User: What is the target, and what is its binding site like?

Expert: It is the protein component of ribonuclease P from Pseudomonadota, part of the enzyme that trims precursor tRNAs. The site spans helices, strands and loops, mixing hydrophobic and positively charged side chains.

User: The target sequence is: MASYPRTCRLTRPSEFQYVFERGLHRRVQVQGLFARVRESSSSQARLGFALSKRSLKHAVDRNRVKRLTRESFRLHREQLPRLDMVIITQSEVAQLNNAAILQQLDILWEQLSRLYPALKTTPQAKLTV

The starting design, a 94-residue minibinder, is: MSERDREEERERERVRERRREELLRFIRSALLDARRAYGAAVDSDPSSELARIYNSIVGSILTFVAMLAQDPEGEAYSNIDAAEVLNMAEAIDQ

Structure prediction before any mutation:
Amino acid sequence: MASYPRTCRLTRPSEFQYVFERGLHRRVQVQGLFARVRESSSSQARLGFALSKRSLKHAVDRNRVKRLTRESFRLHREQLPRLDMVIITQSEVAQLNNAAILQQLDILWEQLSRLYPALKTTPQAKLTV
Amino acid sequence: MSERDREEERERERVRERRREELLRFIRSALLDARRAYGAAVDSDPSSELARIYNSIVGSILTFVAMLAQDPEGEAYSNIDAAEVLNMAEAIDQ
């Protein structure tokens, strides 16, 4: 059963600064949102948010986007590359229904997996001798 | 609610939008100043200490913007668009 523990959440300023540090990141864009990503300093994918209040004026809508994103992440996190990722919304996201947001998140996860194939597998202990 | 009350709310909204635009210009100026101060170092030697300082400063500015944008419980008092600021930072690097 997939989980969403606190250890996979980015919440502290230092964690965001790590993702936003210039030169060691990528931006991956889908409809209505994008991710700023960097190879995680942890052993797992981690998720944070910088939702735009300009694009998502109502708290209900911001909470909806957070819930959909967390659920999709939770279901995919074991297959995702070990990235720290900050999700940023754009104004178009307010006009997407739940199915459309989930579809864009699926595209996002696929693109991240394609861009970071070397980070997708848990390192295996190598037995020598 | 009177027509005067609606016009007063429109004026408050215009003031908020003007303040937001001024803040975005300040953020852009700070990013440009950082680029001017450290950009040559990062272009010539990305592993240098000056390049690391530049990268950290840019990261700190973006983090502050992200924290302001992310305050869902505080009834955010700035309508900063984090996406716009990230685009601004990327454009300055071009």
């Amino acid at each position: 059963m997939a989980s969403y523990p606190r250890t996979c959440r980015l919440t502290r300023p230092s964690e965001f600064q790590y993702v936003f540090e210039r030169g060691l990141h990528r931006r991956v864009q889908v409809q209505g949102l994008f991710a700023r990503v960097r190879e995680s300093s942890s052993s797992q994918a981690r998720l944070g948010f910088a939702l735009s209040k300009r694009s998502l004026k109502h708290a209900v809508d911001r909470n909806r986007v957070k819930r959909l994103t967390r659920e999709s992440f939770r279901l995919h996190r074991e297959q995702l590359p070990r990235l720290d990722m900050v999700i940023i919304t754009q104004s178009e996201v307010a006009q997407l229904n739940n199915a459309a947001i989930l579809q864009q998140l699926d595209i996002l996860w696929e693109q991240l997996s394609r861009l970071y194939p070397a980070l997708k597998t848990t390192p295996q202990a190598k037995l020598t001798v | 609610m009177s027509e005067r009350d609606r016009e007063e709310e429109r004026e408050r909204e215009r003031v908020r939008e003007r303040r937001r635009e001024e803040l975005l210009r300040f953020i852009r100026s700070a990013l440009l100043d950082a680029r001017r101060a450290y950009g040559a170092a990062v272009d010539s030697d990305p592993s240098s200490e000056l390049a690391r300082i530049y990268n950290s400063i840019v990261g700190s500015i973006l983090t502050f913007v992200a924290m302001l944008a992310q305050d869902p419980e505080g009834e955010a008092y700035s309508n900063i668009d984090a996406a716009e600021v990230l685009n601004m930072a990327e454009a300055i690097d071009q």

How are its variants judged?

Expert: Each is compared with its parent, the best design so far. All structures and binding outcomes are computed, with nothing measured in an assay.

User: Binder E90, in helix 4, grazes target R27. Does E90Q improve affinity?

Expert: No, predicted affinity drops, and the binder cannot be placed reliably. The acid's charge probably helps near the arginine, even with little contact.

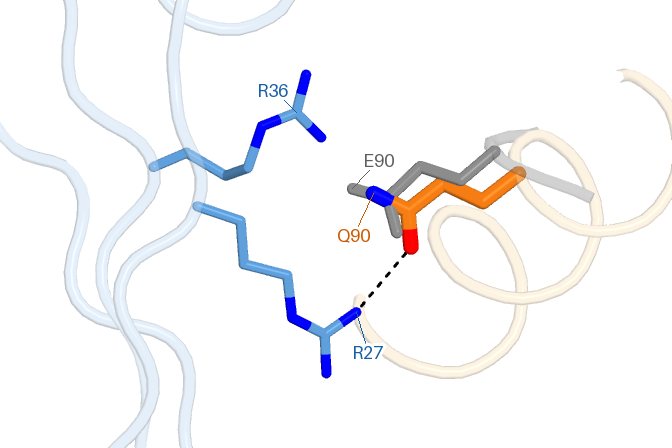
E90Q is shown near target R27 and R36, with the old side chain gray, the new one orange and target residues blue. Throughout, dashed lines are the polar contacts of just the one model drawn; the discussion ignores those that don't recur across predictions.

User: Binder R20, in helix 1, rests against target R54 despite their like charges. Does R20Q make a better binder?

Expert: No, it is predicted to make a worse one, with an uncertain binding mode. The long side chain's packing may outweigh the repulsion.

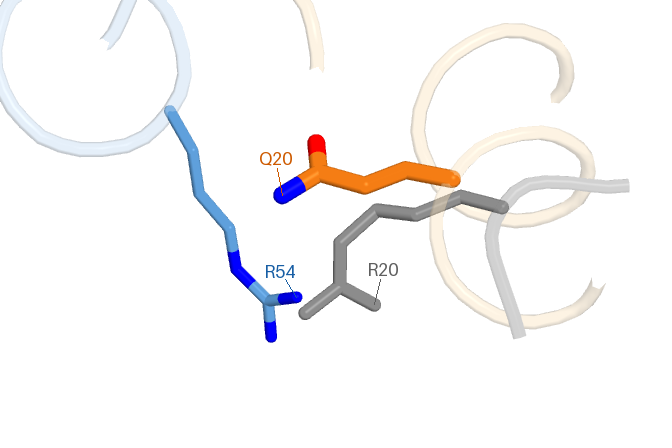
R20Q is shown with target R54.

User: Binder A69, in helix 2, brushes target L51 and K53. Is A69W a gain, a loss or neutral?

Expert: Neutral, by prediction, so the parent stays. Tryptophan reaches target A50 and S52, but packing on these small residues apparently adds little.

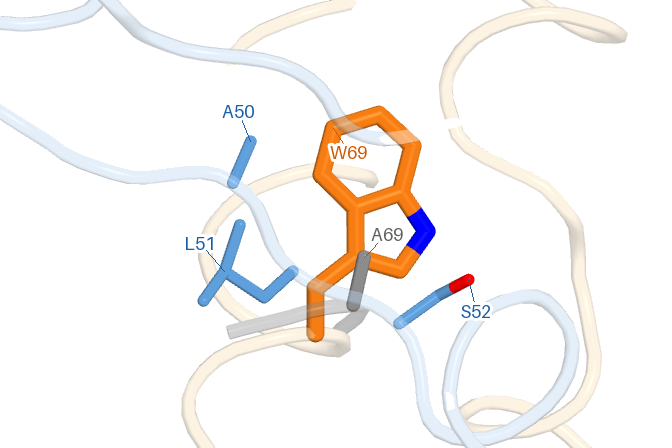
A69W is shown with target A50, L51 and S52.

User: Binder N55, in helix 2, packs against and hydrogen-bonds to target R22, while binder A76, in helix 3, has no lasting contact. Should N55W with A76W bind worse than the parent?

Expert: Yes, it is predicted to bind far worse, and no dependable complex emerges. A lost hydrogen bond or either bulky ring could be responsible.

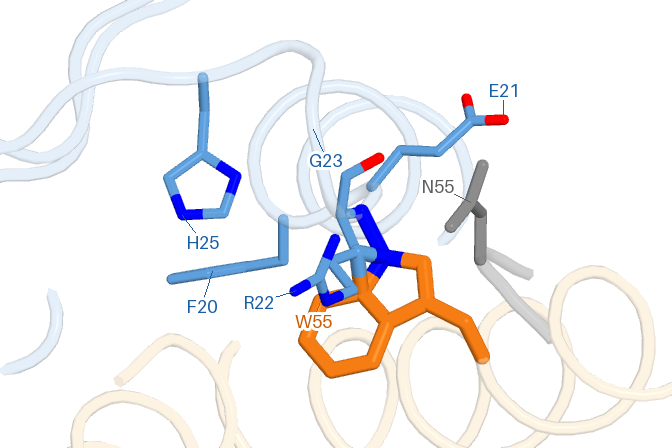
N55W is shown with target F20, E21, R22, G23 and H25.

User: Binder T63, in helix 2, touches target P13 and Q17 and hydrogen-bonds to the latter's backbone. Binder A83, in helix 4, meets target F34. Is binding lower or higher after T63K with A83L?

Expert: Far lower, as modelled, with no clear docking position. Either larger side chain may crowd a close fit.

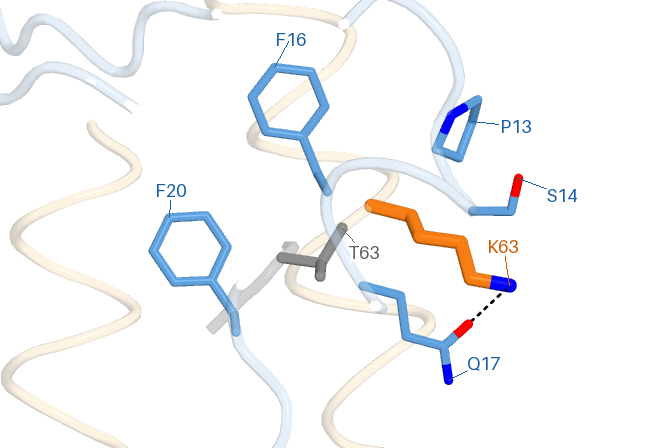
T63K is shown with target P13, F16, Q17 and F20.

User: Binder A66, in helix 2, lies against target F20, and binder loop residue D81 against target R54. Does A66E with D81S improve affinity?

Expert: No, predicted affinity drops sharply, leaving the complex ill defined. Putting charge against an aromatic ring and removing it beside an arginine could both be costly.

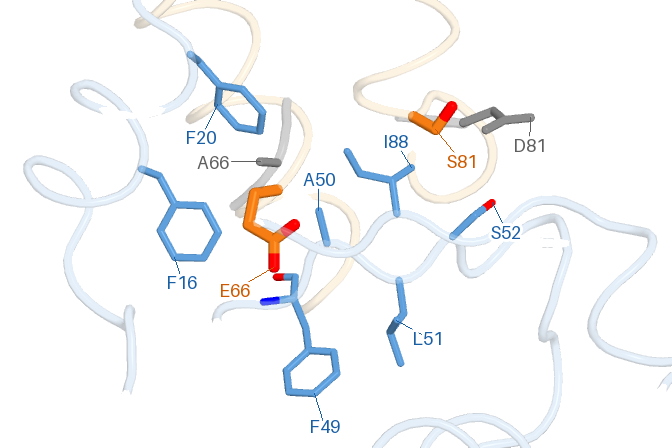
A66E and D81S are laid onto the parent's pose, near target F16, F20 and S52.

User: Binder L86, in helix 4, contacts target F20 and F34. Does L86N make a better binder?

Expert: Yes, it is predicted to, and this variant becomes the parent. Asparagine still touches target F34 and adds a hydrogen bond to target R36, suggesting that a polar group suits this edge of the aromatic patch. Elsewhere, binder V58 meets target L24 and binder S60 hydrogen-bonds to target Q17, while several contacts with target R22 disappear, including a like-charge approach by binder R35.

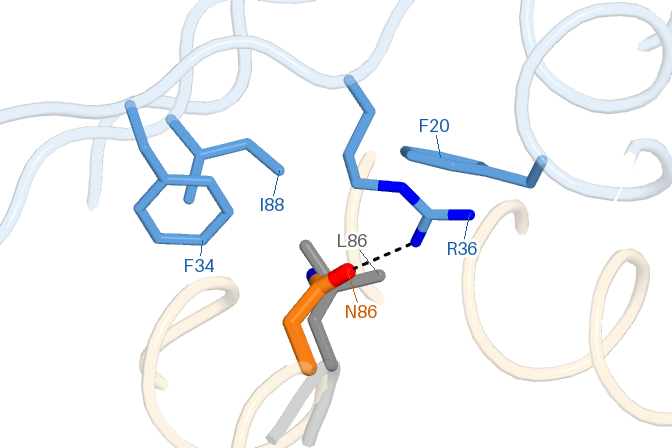
L86N is shown with target F20, F34, R36 and I88.

User: Binder loop residue S78 skims target K53 and R54. Label S78Y as gain, loss or neutral.

Expert: A large predicted loss. The binder has no convincing placement, perhaps because the loop lacks room for a ring.

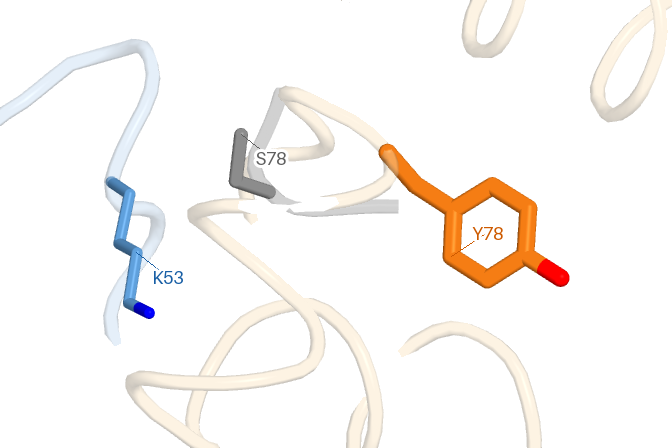
S78Y is laid onto the parent's pose, near target K53.

User: Binder loop residue D71 only just reaches target K53. Should D71S bind worse than the parent?

Expert: No, it is expected to bind far better, and it is carried forward. Serine makes no persistent target contact, but binder E75 gains a salt bridge to target R62, and binder D81 a hydrogen bond to target S52. Binder R16 also nears the like-charged target K53. The benefit seems indirect, possibly from the loop settling differently.

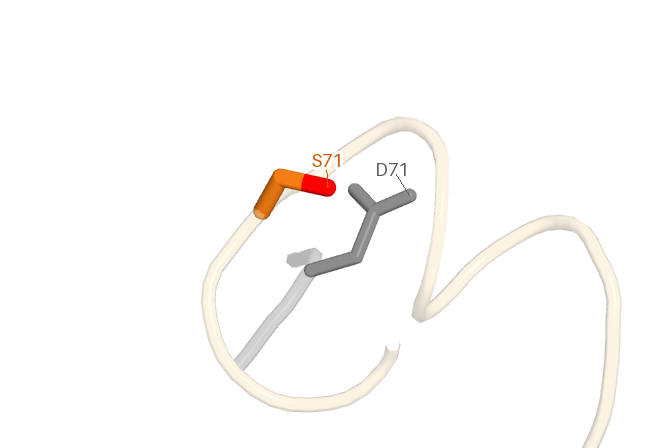
D71S is shown with no target residue close enough to draw.

User: Binder E90 now lies against target R27 and forms salt bridges with target R27 and R36. Is binding lower or higher after E90W?

Expert: Far lower, by prediction. Tryptophan contacts target H25 and R27, but the salt bridges vanish. Since glutamine also fares poorly here, the negative charge probably matters.

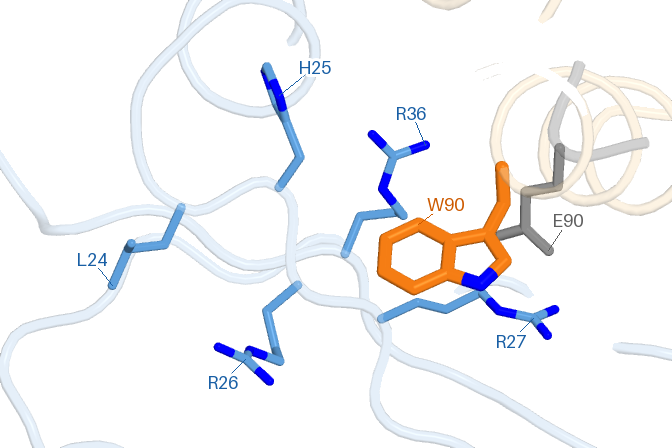
E90W is shown with target H25, R27 and R36.

User: Binder loop residue N79 grazes target K53 and R54, and binder A83 now meets target Q90. Does N79M with A83L improve affinity?

Expert: No, computed affinity falls steeply, and the docking is uncertain. Both variants containing A83L fare badly, hinting at crowding, though neither isolates that replacement.

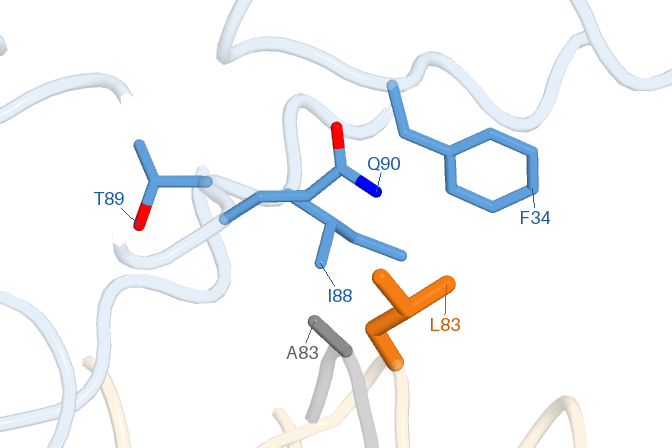
A83L is shown with target F34, I88, T89 and Q90.

User: Binder V58, in helix 2, rests on target L24. Does V58L make a better binder?

Expert: No, a worse one, as modelled. Leucine keeps that contact, but salt bridges from binder E75 to target R62 and from binder E90 to target R36 are lost. The extra length may nudge the binder out of position.

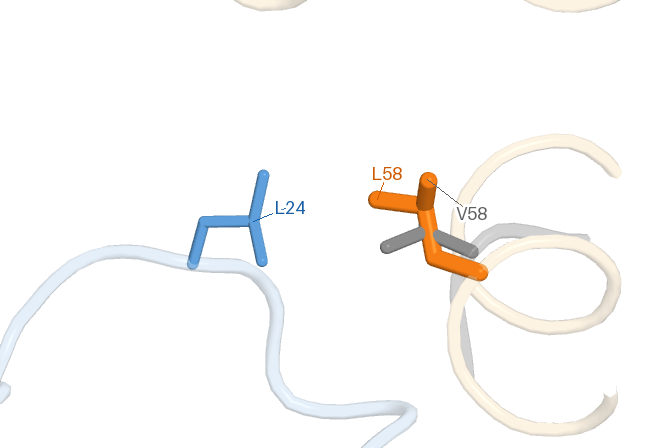
V58L is shown with target L24.

User: In helix 2, binder L62 contacts target F20, while binder T63 touches target P13 and hydrogen-bonds to target Q17. Is L62R with T63I a gain, a loss or neutral?

Expert: A large predicted loss, with no trustworthy arrangement of the chains. Arginine brings charge to a hydrophobic contact and isoleucine removes a hydroxyl, so either could be at fault.

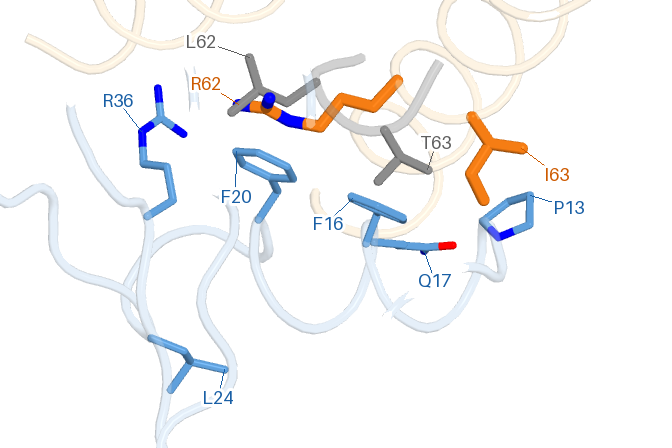
L62R and T63I are shown with target P13, F16, Q17 and F20.

User: Binder D81 hydrogen-bonds to target S52 and touches target R54, while binder E90 pairs with target R27 and R36. Should D81Y with E90L bind worse than the parent?

Expert: Yes, far worse in the prediction, which settles on no binding mode. Removing both acids probably spoils the match to this positive surface.

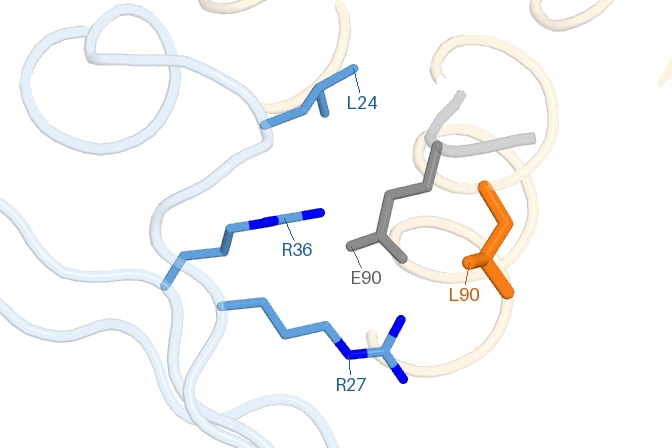
E90L is laid onto the parent's pose, near target L24, R27 and R36.

User: Binder R16, in helix 1, sits near target K53. Binder N86 touches target F34 and hydrogen-bonds to target R36. Is binding lower or higher after R16N with N86V?

Expert: Predicted binding is lower. Binder N16 has no stable contact, and valine keeps target F34 but loses the hydrogen bond. Binder E75 also loses its salt bridge. This fits asparagine's advantage over leucine at binder position 86, although R16N may contribute.

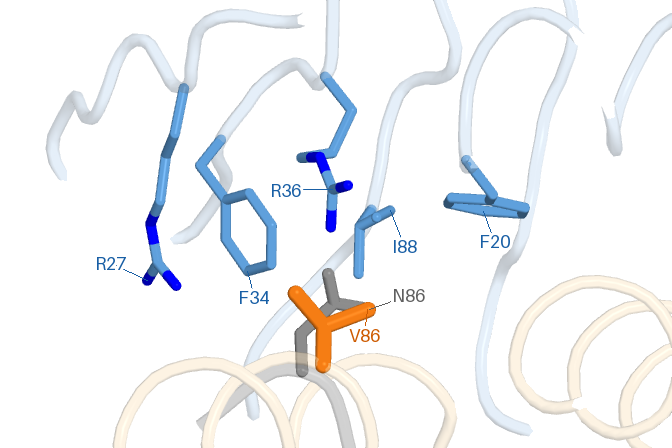
N86V is shown with target F20, F34 and R36.

User: Binder E84, in helix 4, lightly touches target R54. Does E84W improve affinity?

Expert: No, predicted affinity drops greatly, and the interface is unresolved. So slight a contact does not explain this, though lost charge or added bulk might.

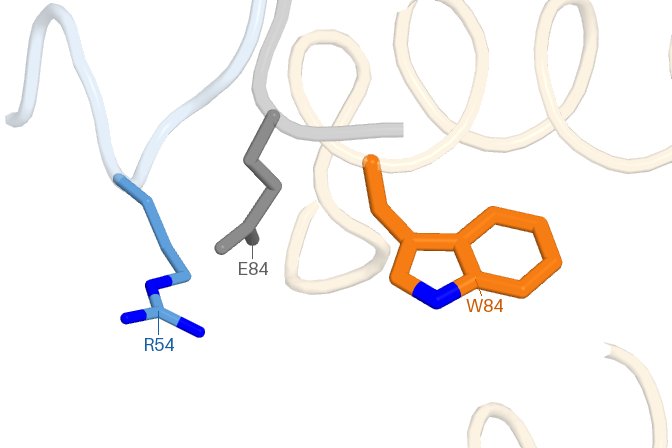
E84W is shown with target R54.

User: Binder N55 now lies against target G23, and binder A89, in helix 4, against target L24. Does N55H with A89R make a better binder?

Expert: No, a far worse one by prediction, with no reliable fit. Arginine may be too large and charged for the leucine contact, but histidine could also interfere.

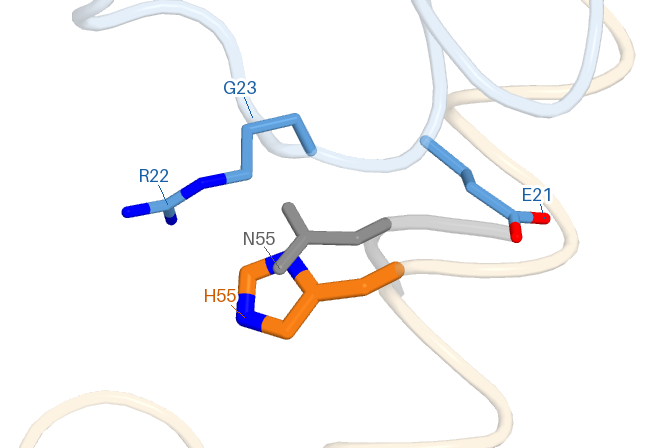
N55H is laid onto the parent's pose, near target E21, R22 and G23.

User: In helix 2, binder G59 brushes target Q17, F20 and E21, and binder A69 grazes target L51. Label G59A with A69G as gain, loss or neutral.

Expert: A predicted gain, so both are kept. Binder A59 nestles against target F20 and E21, while binder G69 has no consistent contact. The new methyl may fill a gap and steady the helix, though the two replacements are not separated. The gain comes despite losing binder E90's salt bridge to target R36 and binder S60's backbone hydrogen bond to target Q17.

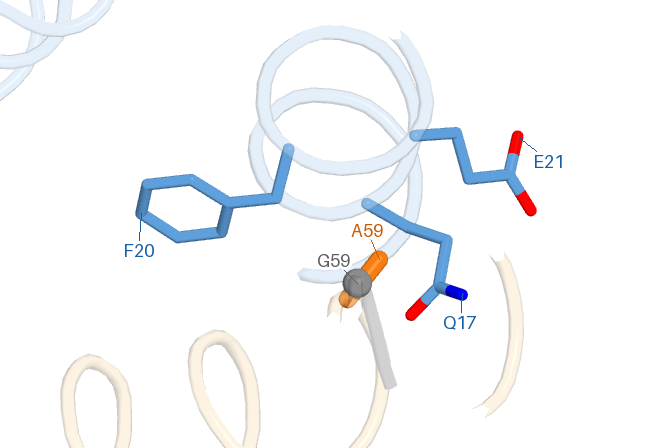
G59A is shown with target Q17, F20 and E21.

User: Which design ranks best overall?

Expert: The variant carrying G59A, A69G, D71S and L86N is predicted to bind far better than the start, with a confidently modelled interface. Its sequence is: MSERDREEERERERVRERRREELLRFIRSALLDARRAYGAAVDSDPSSELARIYNSIVASILTFVAMLGQSPEGEAYSNIDAAEVNNMAEAIDQ

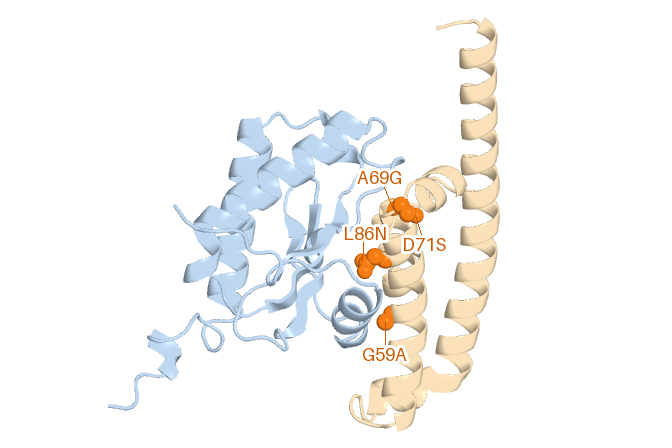
The whole final complex shows the target in pale blue and the binder in pale orange, with side chains that differ from the start as orange spheres.

User: What does this target want from a binder?

Expert: The predictions favor a snug hydrophobic face on helix 2, where binder V58, A59, L62, A66 and M67 cover target P13, F16, F20 and L24. Beside them, the small polar binder residues S60 and T63 hydrogen-bond to target Q17.

Around that face, they favor acidic or polar partners for the target's arginines: binder E17 for target R54, binder E75 for target R62, binder E90 for target R27 and binder N86 for target R36. They also prefer serine to aspartate at binder position 71, and arginine to glutamine at 20, despite the nearby like charge.

They argue against removing the acid at binder position 90, lengthening 58, or putting large rings at 78 and 84. Less certainly, since those replacements come in pairs, they disfavor charge at binder positions 62, 63, 66 and 89, bulk at 55 and 83, and losing the aspartate at 81.